Researcher: An aromatic ring stands out on the first helix of our target, a phenylalanine in a STAS/SEC14 domain-containing protein from Paenibacillaceae.

The target is: MRIKIWFEKLLMKKQKRSVPDLRPSFLLPHKGGEVWVSCLDNLGSDIELIMNKISKNEEAIIHPNKRSRVLYHLDGTEINDRIVEIIGENIIRMRMNIYKLAIVGVSKKGERKINKELLKRNSIKLRPKYFLSMDNAKDWLVSEK

The starting 68-residue minibinder is: SEADKMAERLIKTFNTEELKEVIRMTERNIRRSRESGDDSEDAKESIEMQEYIAKRLKEQVKINEAQQ

In silico complex, binder last:
Amino acid sequence: MRIKIWFEKLLMKKQKRSVPDLRPSFLLPHKGGEVWVSCLDNLGSDIELIMNKISKNEEAIIHPNKRSRVLYHLDGTEINDRIVEIIGENIIRMRMNIYKLAIVGVSKKGERKINKELLKRNSIKLRPKYFLSMDNAKDWLVSEK
Amino acid sequence: SEADKMAERLIKTFNTEELKEVIRMTERNIRRSRESGDDSEDAKESIEMQEYIAKRLKEQVKINEAQQ
Repeated sequence: MRIKIWFEKLLMKKQKRSVPDLRPSFLLPHKGGEVWVSCLDNLGSDIELIMNKISKNEEAIIHPNKRSRVLYHLDGTEINDRIVEIIGENIIRMRMNIYKLAIVGVSKKGERKINKELLKRNSIKLRPKYFLSMDNAKDWLVSEK
Repeated sequence: SEADKMAERLIKTFNTEELKEVIRMTERNIRRSRESGDDSEDAKESIEMQEYIAKRLKEQVKINEAQQ
């Protein structure tokens, strides 16, 4: 039953929790384009750490007349109501500096919470797309869609 | 069935774009399995389960996109 285990691992990956990864965010060349990778994964529910990483990410992205393809890697980070508020405020503050936004590793419930938060803040011109894998997110970000 | 239960869990867990991603990975698995030449009963059952799951996910993607 190897294939059943394979599907089980996909399902568990969205719920996986691990030791926090403090890697800094970075700019990644990908297939002739560039993607800003916001490393927000494996932070559990550590609000202070999440806010610190978001603040540093904003310093790198918010720049006059500059728009980026942005990937939020959130696998292993809890998407509770407080985190949703923090992420929503962050996305809105940066919306003029984001050309396309992909989010990786958020559950269907978490997706609904984030989308609801963005709608509540009176602008949805920036609509994130949600992905299971980093590779597919990067491919979409650099595509003409 | 076991395949049906798995499909329902995937549908409840993943959004439309993620379901498309799972479909692509599943079809890759099927292709690799057929190209391997393994015609054991276990391999045949694995392919049948994956084909069923992919079918169910494709149907759900069409439903989801029709509602957008």

Modeller: That is target F7, which meets binder M6, L10, Q50 and I53. All complexes here are modelled, and their binding outcomes are predictions, not measurements.

Researcher: On the binder, does N15->D/E18->K damage predicted binding?

Modeller: It does; binding suffers, so the start remains the reference, our best design so far. Binder N15 hydrogen-bonds to target E111, and binder E18 forms a salt bridge with target K14. Both swaps would bring like charges together, though repulsion is an inference, since this candidate cannot be placed reliably.

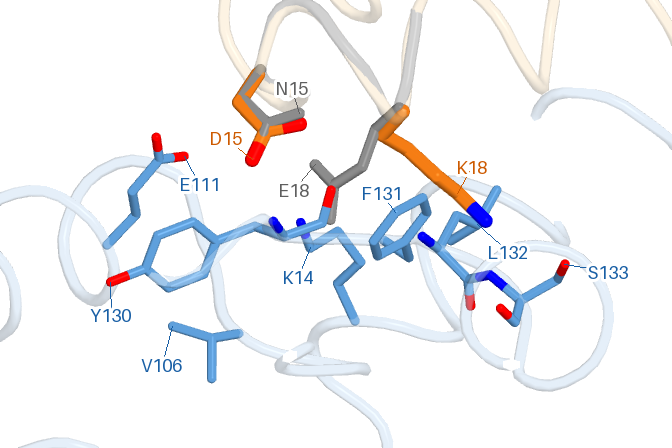
Overlay of N15->D/E18->K near target K14 and E111, with old side chains gray, new ones orange and target residues blue. Throughout, dashed lines are the polar contacts of just the one model drawn; the text counts only contacts that most of the models share.

Researcher: Is S46->F/I53->V predicted to improve on the reference?

Modeller: No, it is a step backward, and its position is uncertain. Binder S46 only grazes target I3, while binder I53 rests against target F7. Phenylalanine may crowd the first spot, or the shorter valine may loosen the second.

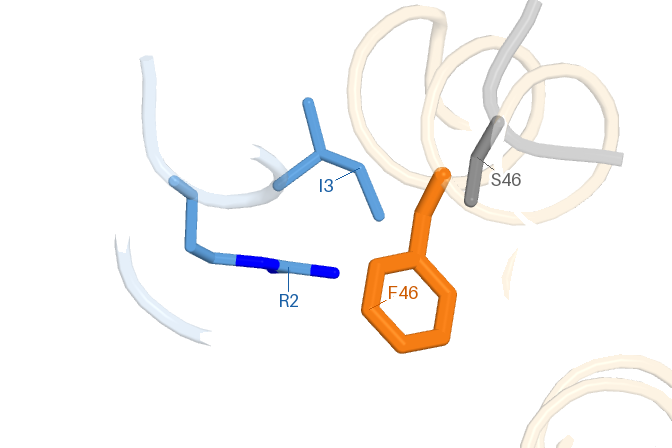
S46->F beside target R2 and I3.

Researcher: Does F14->W/E18->S undermine what the reference does well?

Modeller: Yes, predicted binding weakens, with no dependable arrangement. Binder F14 nestles among target L10, L11, K14 and L132, where tryptophan may be too bulky. Serine also gives up the charge that pairs with target K14.

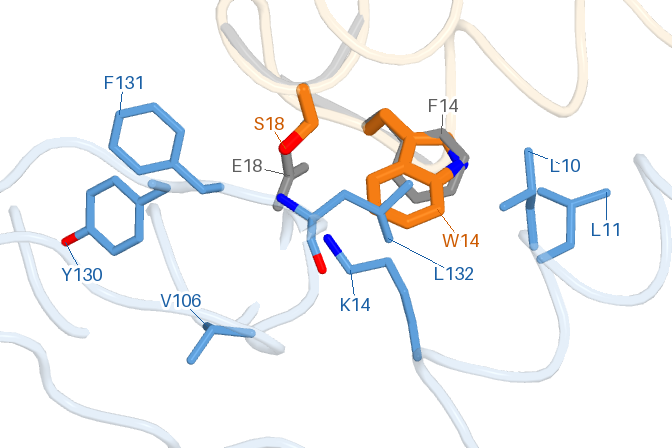
Overlay of F14->W/E18->S near target L10, L11, K14 and L132.

Researcher: How does E21->D/K62->A alter the modelled interaction?

Modeller: It leaves it about level, and the reference stays. Binder E21 hydrogen-bonds to target S133, N136 and the L132 backbone. The shorter aspartate holds none of these, suggesting they are dispensable. Binder position 62 makes no lasting contact either way.

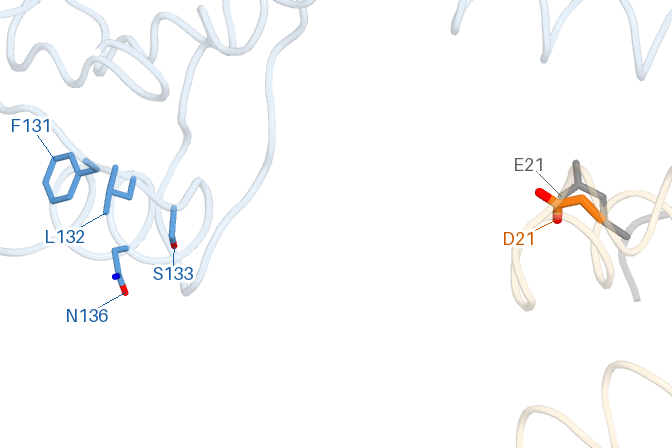
E21->D beside target L132, S133 and N136.

Researcher: Is predicted binding enhanced by M6->W/M49->I?

Modeller: No, diminished. Binder M6 lies against target F7 and E8, and binder M49 brushes target I3 and K4. Flexible methionines may fit where a large ring or branched chain cannot, but the candidate's placement is unresolved.

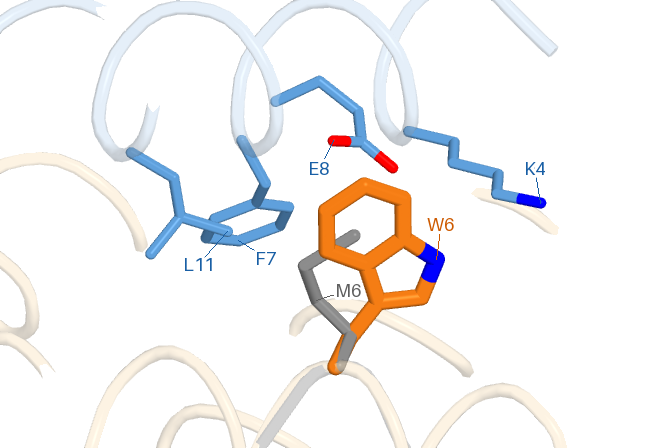
Overlay of M6->W near target F7 and E8.

Researcher: Would I11->W/F14->Y be a step backward?

Modeller: Yes, computed binding worsens, without a trustworthy pose. Binder I11 makes a backbone hydrogen bond to target K108, which says little about tryptophan's effect. Tyrosine adds a hydroxyl that may sit poorly among the target leucines around binder F14.

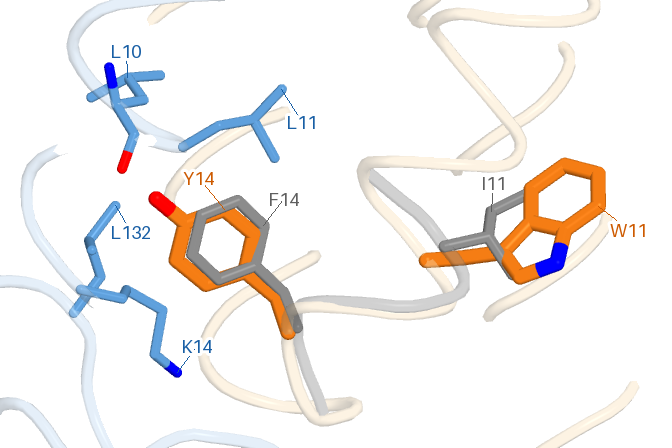
Overlay of I11->W/F14->Y with target L10, L11, K14 and L132.

Researcher: Does N15->T/Q50->K harm binding?

Modeller: It does, by prediction. Threonine may lose binder N15's hydrogen bond to target E111, and lysine brings a charge to where binder Q50 meets the hydrophobic target residues I3 and F7. No reliable structure separates these possibilities.

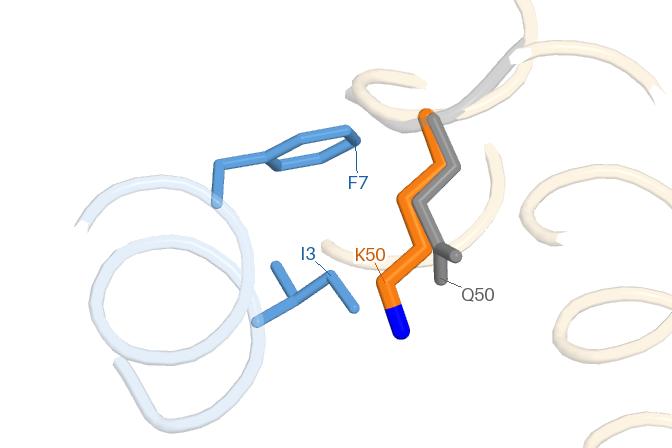
Overlay of Q50->K near target I3 and F7.

Researcher: Should we expect an improvement from E2->D/F14->A?

Modeller: No, a predicted setback, with no clear docking. Aspartate shortens the side chain that salt-bridges target K4, while alanine removes the ring lodged among the target's leucines, probably leaving a gap.

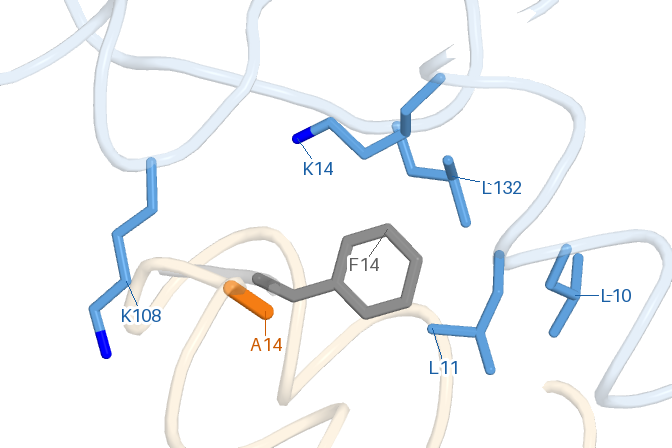
Overlay of F14->A near target L10, L11, K14 and L132.

Researcher: Does E18->M/V22->Y undercut the reference?

Modeller: Yes, expected binding drops, and the geometry becomes uncertain. Binder E18 leans on target F131 and L132 and pairs with target K14, a salt bridge methionine cannot make. Tyrosine may also overfill the space where binder V22 touches target L10.

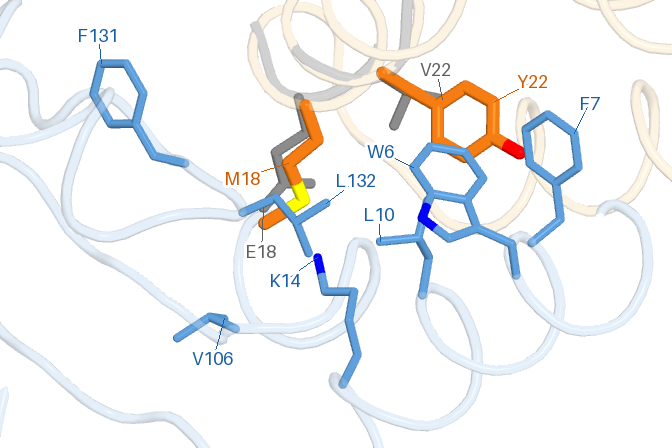
Overlay of E18->M/V22->Y near target L10, K14, F131 and L132.

Researcher: What does E2->K/L10->D do to the interaction?

Modeller: The predicted interaction is diminished, with no settled pose. Lysine would turn a salt bridge with target K4 into repulsion. Binder L10 sits against target F7 and L11, where burying an aspartate is probably costly.

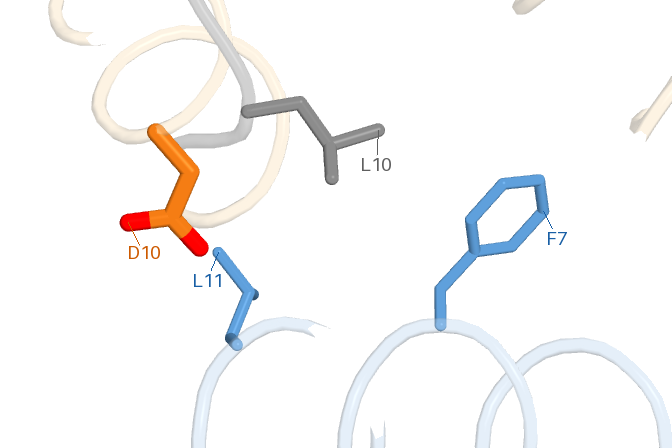
Overlay of L10->D near target F7 and L11.

Researcher: Does K12->L/T13->V enhance binding?

Modeller: Yes, predicted binding is greatly enhanced, and this candidate becomes the reference. Binder K12 only skims target K108, whereas L12 nestles against target F26, V37 and M134. Binder V13 keeps threonine's contacts with target L11 and K14, and both new residues make backbone hydrogen bonds to target R23.

The binder also shifts: its E8 gains a hydrogen bond to target H30 and a salt bridge to target K138, its I11 reaches target F26, and its F14 leaves target L11. Leucine covering a hydrophobic patch is a plausible cause, but neither swap is tested alone.

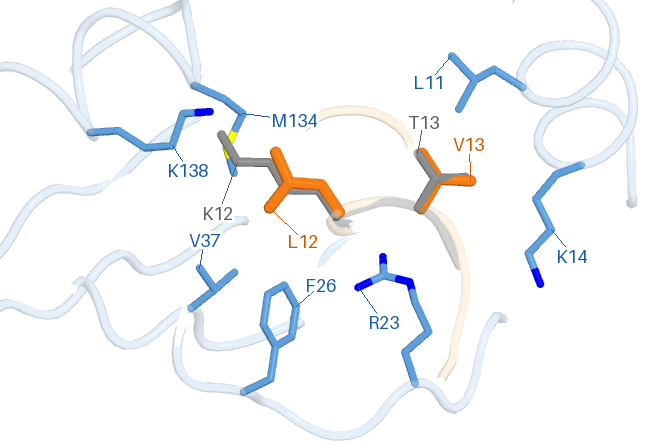
Overlay of K12->L/T13->V near target L11, K14, R23, F26, V37 and M134.

Researcher: Would R9->K/L12->F set this binder back?

Modeller: Yes, modelled binding worsens. Binder K9 keeps arginine's contacts with target E8 and L11, and binder F12 adds target L28 to leucine's partners. However, binder E8 loses its hydrogen bond to target H30 and nears the like-charged target D135. Binder I11 loses target L28, and binder V13 its bond to target R23. The larger ring may be displacing its neighbours.

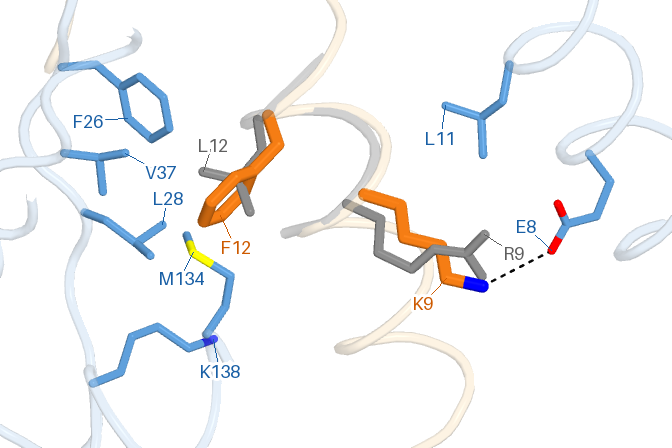
R9->K/L12->F beside target E8, L11, F26, L28 and M134.

Researcher: Does M6->F/E8->P damage binding?

Modeller: It does; predicted binding suffers badly, and no credible pose emerges. Proline removes the side chain linking binder E8 to target H30 and K138, and may distort the binder's first helix. Phenylalanine could also crowd target F7.

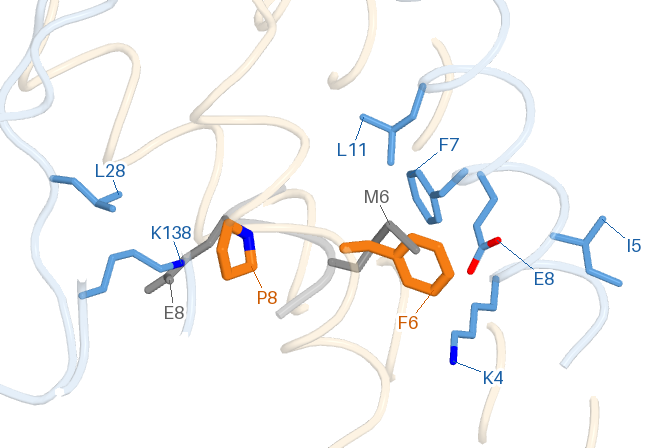
Overlay of M6->F/E8->P near target F7, E8, L28 and K138.

Researcher: Is M6->F/F14->W predicted to beat the reference?

Modeller: No, it is a large step backward, with placement in doubt. Binder M6 meets target F7 and E8, and binder F14 meets target L10 and K14. Both spots may resist extra bulk, though the blame cannot be divided.

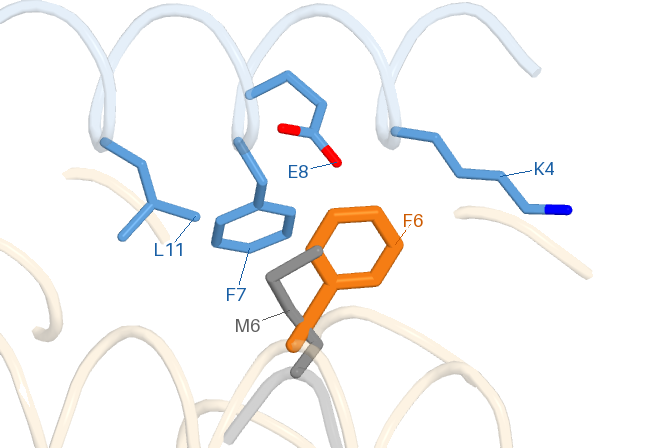
M6->F beside target K4, F7, E8 and L11.

Researcher: Does I11->L/F14->H undermine the reference?

Modeller: Yes, severely, according to the prediction. The binder docks differently. Its I11 lies on target F26 and L28, but leucine finds no steady partner. Histidine trades the packing against target L10 and K14 for a hydrogen bond to the target's S25 backbone, apparently a poor exchange.

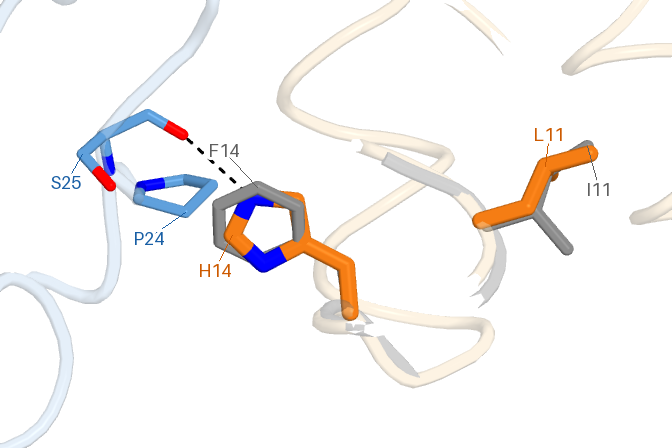
Overlay of I11->L/F14->H with target P24 and S25.

Researcher: How does M49->F/N64->H change the interaction?

Modeller: The predicted interaction is enhanced, making this the reference. Binder M49 touches target K4, whereas F49 spans target M1, I3, K4 and F7. Binder H64 settles against target F26, which asparagine hardly reaches. Binder Q67 also gains target F26 and hydrogen bonds to the target's S25 and L27 backbone, although binder V13 loses its bond to target R23. Broader coverage by the third helix probably helps, through either swap or both.

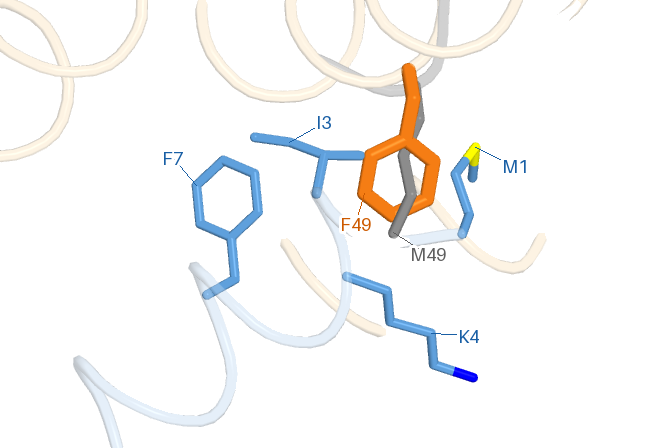
M49->F beside target M1, I3, K4 and F7.

Researcher: Which design is best overall?

Modeller: The one carrying K12->L/T13->V/M49->F/N64->H, which has a confidently modelled interface and is predicted to bind far better than the start.

Its sequence is: SEADKMAERLILVFNTEELKEVIRMTERNIRRSRESGDDSEDAKESIEFQEYIAKRLKEQVKIHEAQQ

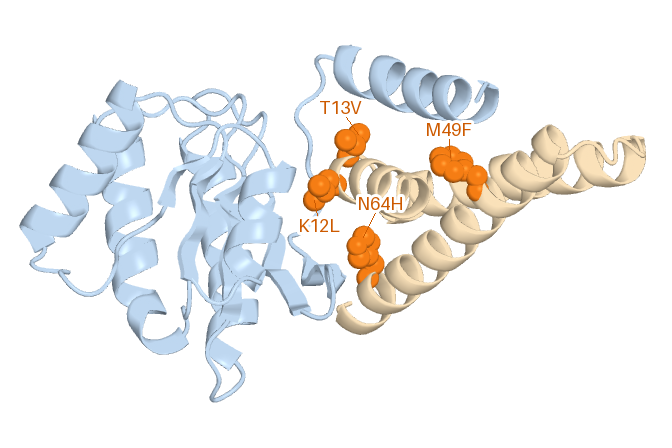
The whole final complex, with the target pale blue, the binder pale orange and side chains that differ from the start as orange spheres.

Researcher: What does this target want from a binder?

Modeller: The predictions favor hydrophobic cover on two surfaces. Binder M6, L10, V13, F14, V22, M25, F49 and I53 line the target's N-terminal helix, around its F7, L10 and L11. Aliphatic binder I11 and L12, joined by the H64 ring, cover the patch of target F26, L28, V37 and M134.

Around these, they favor complementary polar groups: acidic binder E8 and E18 facing target K138 and K14, basic binder R9 facing target E8, and binder R56, Q60 and Q67 hydrogen-bonding to the target's backbone.

They disfavor candidates that put charges against target F7, bring like charges together, place proline in the first helix, put aromatic rings at binder positions 6 or 12, or replace binder I11 or F14. Since all swaps come in pairs, each single-position preference remains an inference.